The starting design is a nanobody that lies against helices, strands and loops of its target, a nuclear transport factor 2 family protein from Actinomycetes.

Target sequence: MSRGRSHTGGASHATRIAPRLSTERDLYRKKDSVTAHPAVQRAIDAANSGDTEGFLGSFTDEGAVDDWGREFRGREAIRSWSDEEFIGVDVSLAVTAVRQTGATVTVSADVGGRGFNGPSDFTFTVSGDRVSLMRITG

Starting nanobody: QVQLVESGGGLVQAGGSLRLSCAASGIDFGYYTMAWYRQDPGKQRALVARIYRGGGTDYDDSVKGRFTISRDNAKNTVHLQMNSLKPEDTAVYYCNAYSPRTRGDYWGQGTQVTVSS

Predicted structure:
């Protein structure tokens, strides 16, 4: 699968992501609304920046992706899935909501790129400072 | 309409080999991820092997080194070469076609593989 680049351009160099300009109200709401677990934020940011190694590094060693019931367990399976269906097809995740219940963080996003397009829920199960499961549903 | 038709199943002694084939029609085959699943009595279907549009593959740990999935886009076929068969490989094997763009599946009718000890 050829390299794709979702929300930023493509090149062999690191892509620039323009700093997000926020109003003072946006900063307050971001800080007050929901604090995403750092590993979840890393996974989303890595996906949006095309950073496959950063994305994989967000998972525990036995971590998995479950894409509408299709399981990809372990780094090599997640890499293959990501190369073919996620980062490798320039996925973009435009987050619309974040909810946390215990060790579970559900991120709702509008998904774009060269693969699936449309709204999805990404339900992350956190273990320590990493993700043990990212489950994708509609 | 989409059809996936499996063939190549049967009865074989332990240590033997079989080659499963799945002929697909009614889809733009080169845009699909193809897979073989198995179903044991009373259990849900489980992945055996998957081959992506770009040729990358995934295997269940129990079959690595013994089974090989391959695809022929010119003939719209996917194959599973099953070597060093064991009695625990006995199951109904299903061909699956998956589209990541629509998250949609198609399934074949299944072919029985029986490995005698």
């Amino acid at each position: 699968m050829s390299r794709g680049r979702s929300h930023t351009g493509g090149a062999s160099h690191a892509t620039r992501i323009a700093p997000r300009l926020s109003t003072e109200r946006d900063l307050y709401r971001k800080k007050d609304s929901v604090t995403a677990h750092p590993a979840v934020q890393r996974a989303i940011d890595a996906a949006n920046s095309g950073d496959t190694e950063g994305f994989l590094g967000s998972f525990t060693d036995e971590g998995a992706v479950d894409d509408w019931g299709r399981e990809f367990r372990g780094r090599e399976a997640i890499r293959s899935w990501s190369d073919e269906e996620f980062i490798g097809v320039d996925v973009s995740l435009a987050v619309t909501a974040v909810r946390q219940t215990g060790a579970t963080v559900t991120v709702s996003a509008d998904v774009g790129g060269r693969g699936f397009n449309g709204p999805s829920d990404f339900t992350f199960t956190v273990s320590g400072d990493r993700v043990s499961l990212m489950r994708i549903t509609g | 309409q989409v059809q996936l038709v499996e063939s190549g199943g049967g009865l074989v002694q332990a240590g033997g080999s079989l080659r499963l084939s799945c002929a697909a029609s009614g889809i733009d085959f080169g845009y699909y991820t193809m897979a073989w699943y198995r179903q044991d009595p009373g259990k849900q279907r489980a992945l055996v092997a998957r081959i992506y549009r770009g040729g990358g593959t995934d295997y269940d740990d129990s079959v690595k080194g013994r089974f090989t999935i391959s695809r022929d886009n010119a003939k719209n076929t996917v194959h599973l070469q099953m070597n060093s068969l064991k009695p625990e490989d006995t199951a109904v094997y299903y061909c699956n076609a998956y589209s990541p763009r629509t998250r949609g599946d198609y399934w074949g009718q299944g072919t029985q593989v029986t490995v005698s000890s």

Residues are numbered sequentially along each chain, without an antibody numbering scheme. In the nanobody's CDR2, Arg50 rests on target Phe72, close to the like charge of target Arg70. Tyr52 packs against the target's Ser80 and Glu84, and the backbone of Gly54 hydrogen-bonds to that glutamate.

In CDR3, Tyr98 lies against target Arg70 and hydrogen-bonds to it, Pro100 meets target Glu85, and Arg101 meets target Gly115. Arg103 forms a salt bridge with the target's Asp67, packs on its Trp68 and Phe116, and hydrogen-bonds to its Ser120.

All structures here, and all verdicts on whether a change strengthens, weakens or maintains binding, come from computation rather than measurement. Each mutant is built on and compared with the baseline, the best design so far.

## Mutant 1: D58E and R101G

Combining D58E in CDR2 with R101G in CDR3 ranks far lower than the starting design. Asp58 only grazes the target's Phe72, Ala77 and Ser80, and glutamate lengthens it, while glycine removes the side chain that meets target Gly115. The mutant has no reliable docked structure, and either change could be responsible.

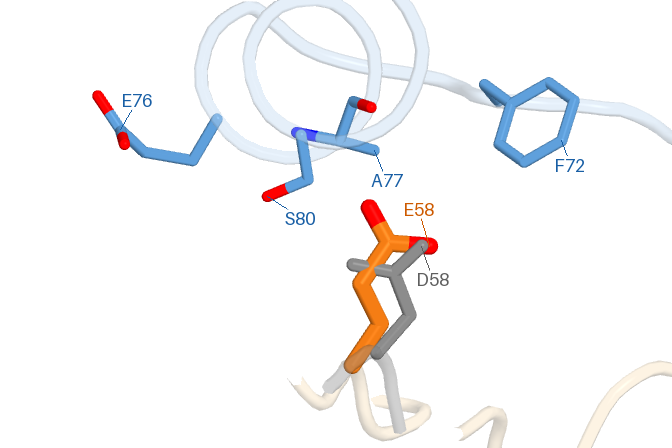
D58E beside target Phe72, Ala77 and Ser80, with the old side chain gray, the new one orange and target residues blue. In every panel, a dashed line is a polar contact in that particular model; only those that persist from model to model count as bonds in the text.

## Mutant 2: G54A and G56S

G54A and G56S, both in CDR2, are together expected to enhance affinity greatly. Ala54 keeps the backbone hydrogen bond to target Glu84. Gly56 hardly reaches that glutamate, whereas Ser56 packs against it and hydrogen-bonds to it. Elsewhere, Thr33 of CDR1 gains a hydrogen bond to target Glu85, and Tyr52 extends its packing to target Phe72 and Glu85.

A small hydroxyl suits a carboxylate, and replacing glycines may also steady the loop, but the separate contributions are unknown. Both changes enter the baseline.

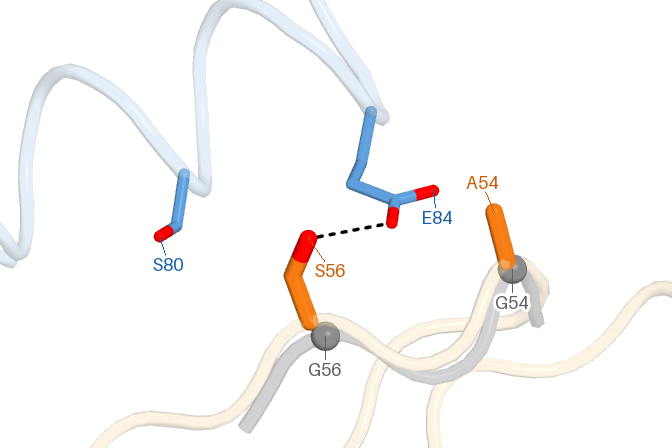
G54A and G56S with target Ser80 and Glu84.

## Mutant 3: R53H and D58P

The CDR2 pair R53H and D58P is strongly disfavored by the calculation. In the baseline, Arg53 just brushes target Glu84, and Asp58 packs on target Ala77. Histidine gives up most of a positive charge near an acid, and proline constrains the backbone. Either might explain why the mutant finds no dependable placement.

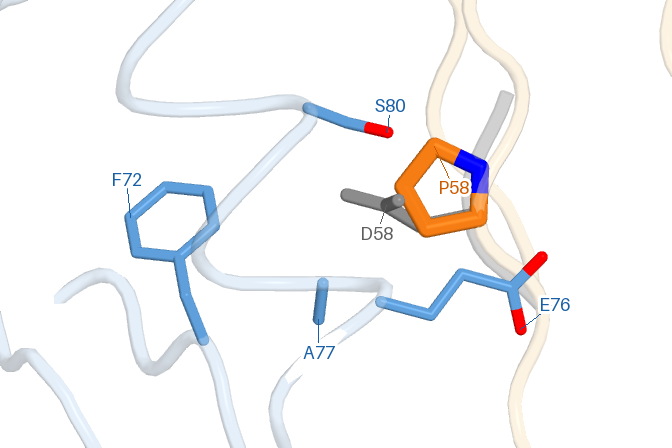
D58P overlaid on the baseline pose, near target Phe72, Ala77 and Ser80.

## Mutant 4: R103G

R103G, in CDR3, is expected to hurt badly. The baseline arginine lies against the target's Trp68 and Phe116 and hydrogen-bonds to its Ser120. Glycine has no side chain to do either job, and the complex becomes uncertain, which suggests that Arg103 is an anchor.

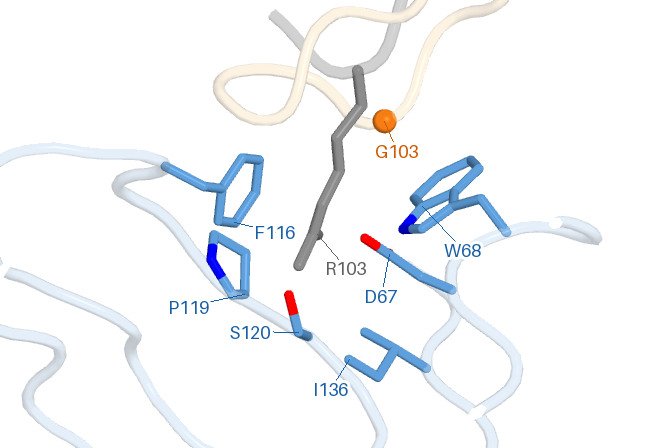
R103G with target Asp67, Trp68, Phe116 and Ser120.

## Mutant 5: R103K

With R103K, the nanobody is much less likely to bind, by the model. Lysine preserves the positive charge, yet yields no convincing complex. Arginine's flat guanidinium group can lie against rings such as target Trp68 and Phe116 while donating hydrogen bonds, and lysine's compact amine probably cannot match this.

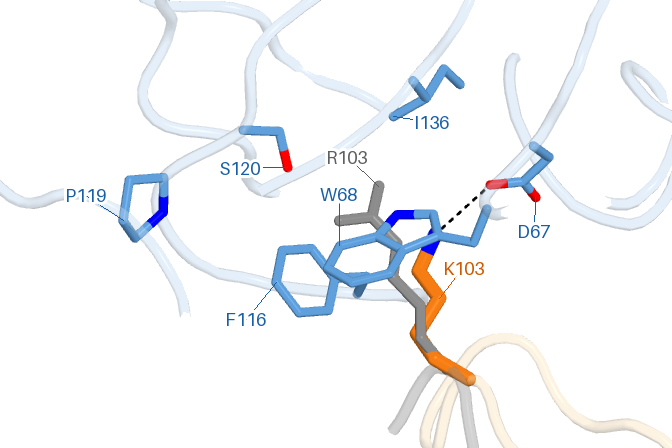
R103K with target Asp67, Trp68, Phe116 and Ser120.

## Mutant 6: R50G

The CDR2 change R50G ranks far below the baseline. Removing a positive charge near target Arg70 should ease repulsion, but it also removes the packing on target Phe72, and no trustworthy pose results. The arginine's packing, or its support of neighboring nanobody residues, apparently outweighs the cost of its charge.

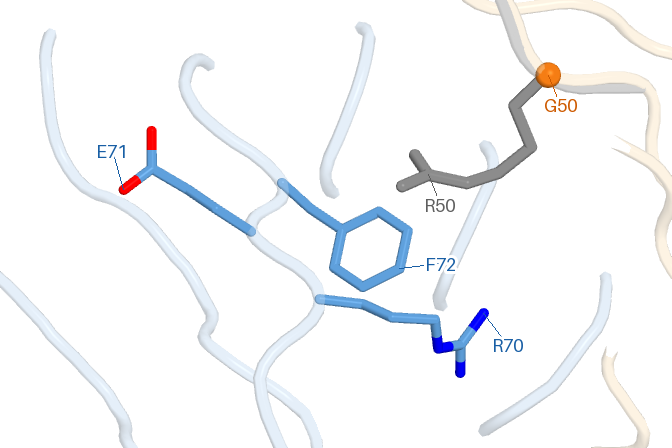
R50G superposed on the baseline pose, beside target Arg70, Glu71 and Phe72.

## Mutant 7: T57Q and Y98Q

T57Q in CDR2 and Y98Q in CDR3 are jointly expected to reduce affinity sharply. Thr57 has only a glancing contact with target Ser80, while Tyr98 packs on target Arg70. Loss of the ring is a plausible reason the mutant docks unreliably, although the pair does not isolate it.

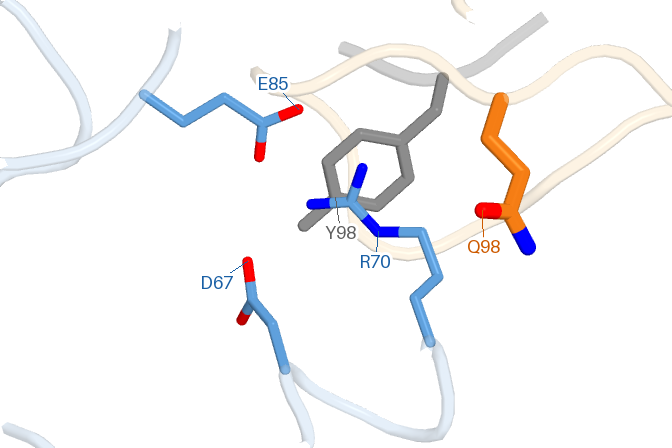
Y98Q with target Asp67, Arg70 and Glu85.

## Mutant 8: Y98F

Y98F is favored by the calculation. Phenylalanine packs on target Arg70 as tyrosine does, and the tyrosine's original hydrogen bond is already absent from the baseline. Nanobody Arg103 loses its hydrogen bond to target Ser120, so the contacts offer no clear explanation for the gain. Perhaps an unpartnered hydroxyl is costly to bury. Phe98 is carried forward.

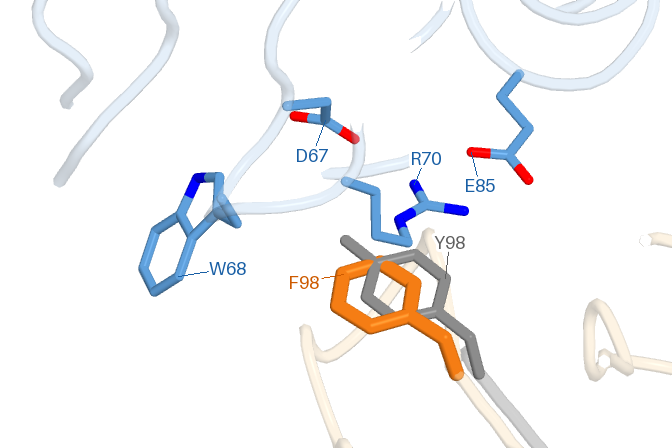
Y98F with target Asp67, Trp68, Arg70 and Glu85.

## Mutant 9: F98L

F98L ranks much lower than the new baseline. Leucine is hydrophobic and still touches target Arg70, so contact alone does not account for the difference. An aromatic face can attract a positive charge through a cation–π interaction, which leucine cannot provide. This would explain why both tyrosine and phenylalanine serve here.

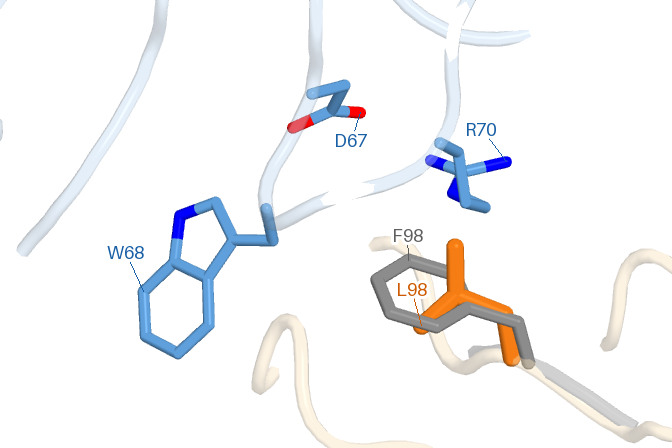
F98L with target Asp67, Trp68 and Arg70.

## Mutant 10: S56Y

The calculation strongly disfavors S56Y. Baseline Ser56 packs on target Glu84 and hydrogen-bonds to it through both backbone and side chain. Tyrosine retains the packing but loses the hydrogen bonds. Its hydroxyl sits at the far end of a large ring, presumably too distant to take the serine's place.

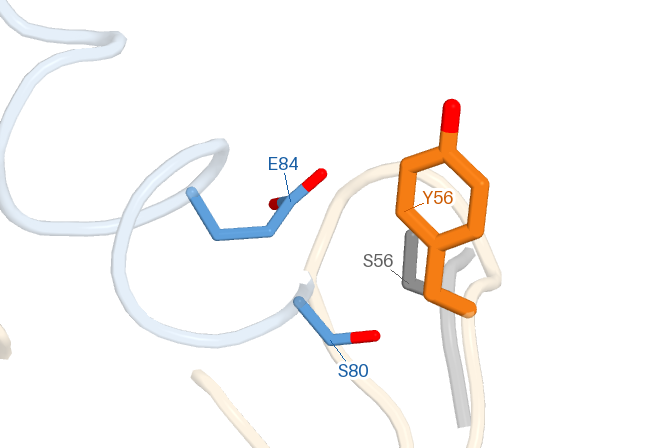
S56Y with target Ser80 and Glu84.

## Mutant 11: R53K and R103Q

Pairing R53K with R103Q makes binding far less likely, by the model. Lysine keeps the charge at position 53, on the fringe of target Glu84. In the current baseline, Arg103 forms a salt bridge with target Asp67 and packs on target Trp68 and Phe116, despite the nearby charge of target Arg70. Shorter, neutral glutamine cannot form that bridge. The earlier mutants at 103 make R103Q the likelier cause of the uncertain docking, without clearing R53K.

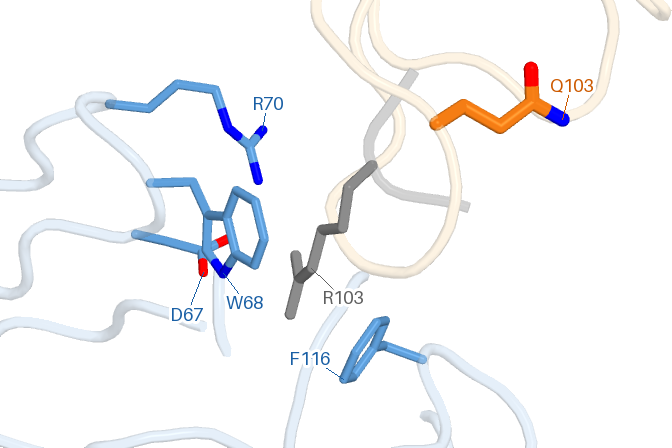
R103Q laid onto the baseline pose, with target Asp67, Trp68, Arg70 and Phe116.

## Mutant 12: D58I

D58I is expected to reduce affinity greatly. Asp58 packs on target Ala77, a seemingly good neighbor for isoleucine, yet the mutant has no credible bound pose. This modest contact does not explain the result. The aspartate's small size or polarity may help maintain the shape of CDR2.

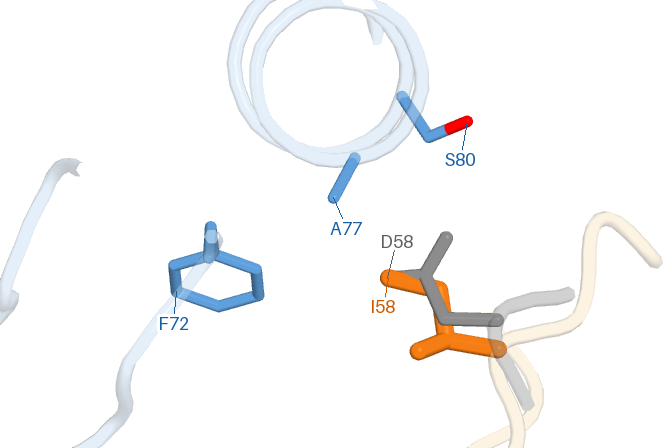
D58I with target Phe72, Ala77 and Ser80.

## Mutant 13: R50Q and G55L

Together, R50Q and G55L rank far lower. Glutamine removes the like charge near target Arg70 but offers less length to cover target Phe72. Leucine adds bulk where Gly55 skims target Glu84, and may strain the loop. The model cannot place this mutant with confidence, echoing R50G, though either change may contribute.

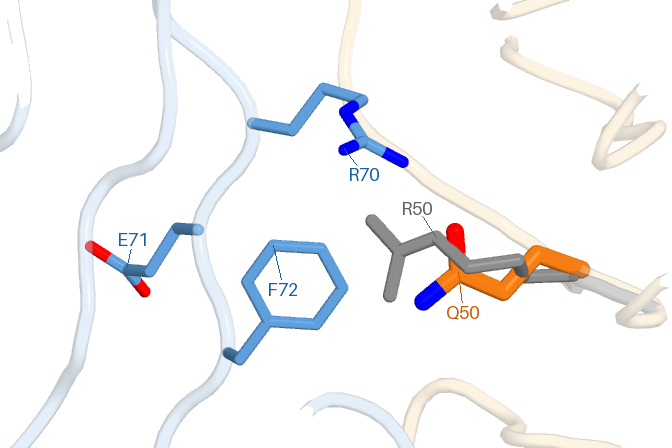
R50Q overlaid on the baseline pose, with target Arg70, Glu71 and Phe72.

## Mutant 14: S56R and D58I

S56R with D58I is expected to hurt severely. Arginine could in principle pair with target Glu84, but it displaces a serine that already hydrogen-bonds there, and no reliable complex emerges. Since D58I beside target Ala77 is strongly disfavored alone, this mutant says little about Arg56.

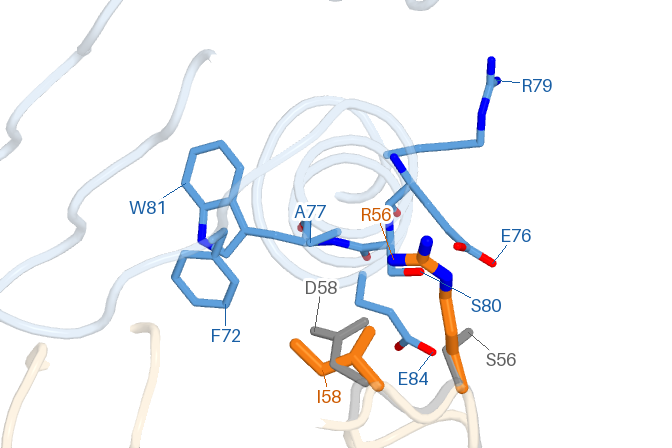
S56R and D58I superposed on the baseline pose, near target Phe72, Ala77, Ser80 and Glu84.

## Mutant 15: S56Q and F98E

The combination of S56Q and F98E is much less likely to bind, by the model. Glutamine may overreach target Glu84, where serine fits closely. Glutamate offers target Arg70 an opposite charge but sacrifices the ring that packs on it. The pose is left in doubt, and the two effects cannot be separated.

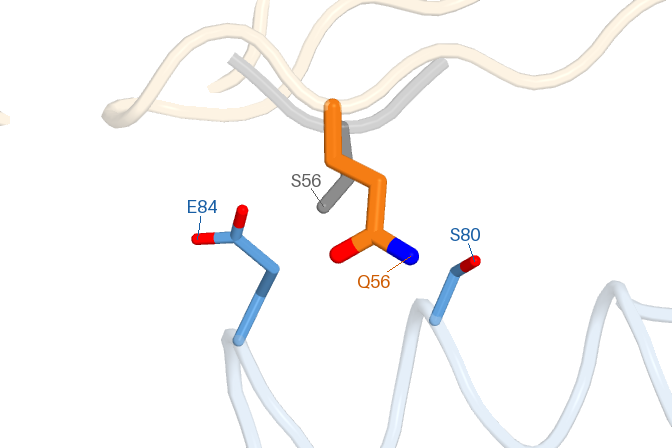
S56Q laid onto the baseline pose, with target Ser80 and Glu84.

## Mutant 16: Y52S

Y52S falls far below the baseline in rank. Tyr52 spans the target's strand residue Phe72 and its helical Ser80, Trp81, Glu84 and Glu85. Serine keeps a hydroxyl but cannot fill that space, and the lost surface probably explains the lack of a dependable docked structure.

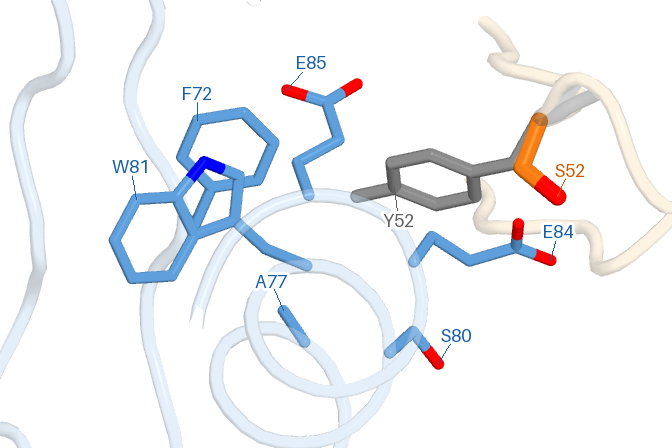
Y52S overlaid on the baseline pose, with target Phe72, Ser80, Trp81, Glu84 and Glu85.

## Mutant 17: R103F

R103F is heavily disfavored by the calculation. A ring might seem to suit target Trp68 and Phe116, but it cannot reproduce the salt bridge to target Asp67, and the mutant gives no convincing pose. Taken with R103K, this suggests that the site needs reach, flatness and charge together.

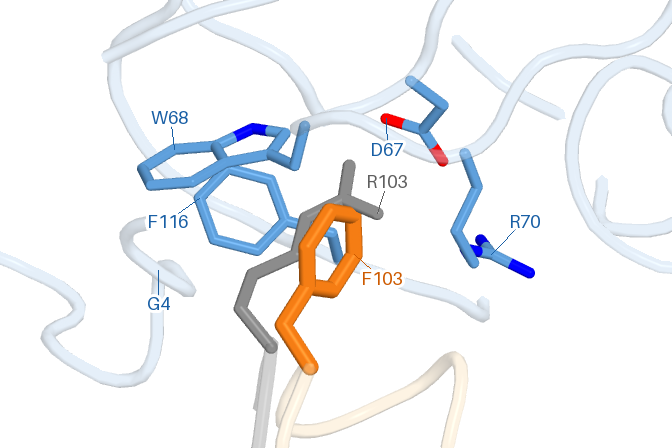
R103F with target Asp67, Trp68, Arg70 and Phe116.

## What the target wants

The best design is mutant 8, carrying G54A, G56S and Y98F. It ranks far higher than the starting nanobody, and its interface is predicted with confidence.

Final nanobody: QVQLVESGGGLVQAGGSLRLSCAASGIDFGYYTMAWYRQDPGKQRALVARIYRAGSTDYDDSVKGRFTISRDNAKNTVHLQMNSLKPEDTAVYYCNAFSPRTRGDYWGQGTQVTVSS

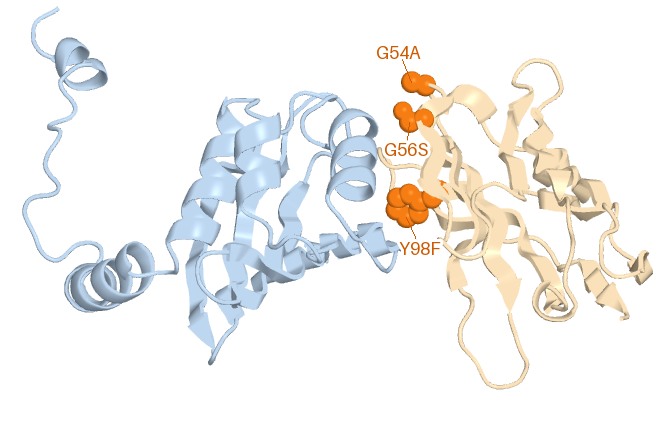
The final complex, with the target pale blue, the nanobody pale orange and the side chains that differ from the start as orange spheres.

Against the target's helical face, the predictions favor a large aromatic side chain at nanobody position 52 and small residues around target Glu84: Ala54 with its backbone hydrogen bond and Ser56 with its short hydroxyl. Nanobody Thr33 and Pro100 meet the neighboring target Glu85.

Toward the strands and loops, they favor an aromatic ring at 98 against target Arg70, with phenylalanine ahead of tyrosine. They also favor arginine at 50 over target Phe72, and arginine at 103 to engage target Asp67, Trp68 and Phe116 at once. Asp58 is best retained, though the reason is unclear.

The calculations argue against shrinking Tyr52, putting a bulky ring at 56, losing the ring at 98, or removing Arg50 merely to relieve repulsion. They also disfavor every tested replacement of Arg103, even lysine.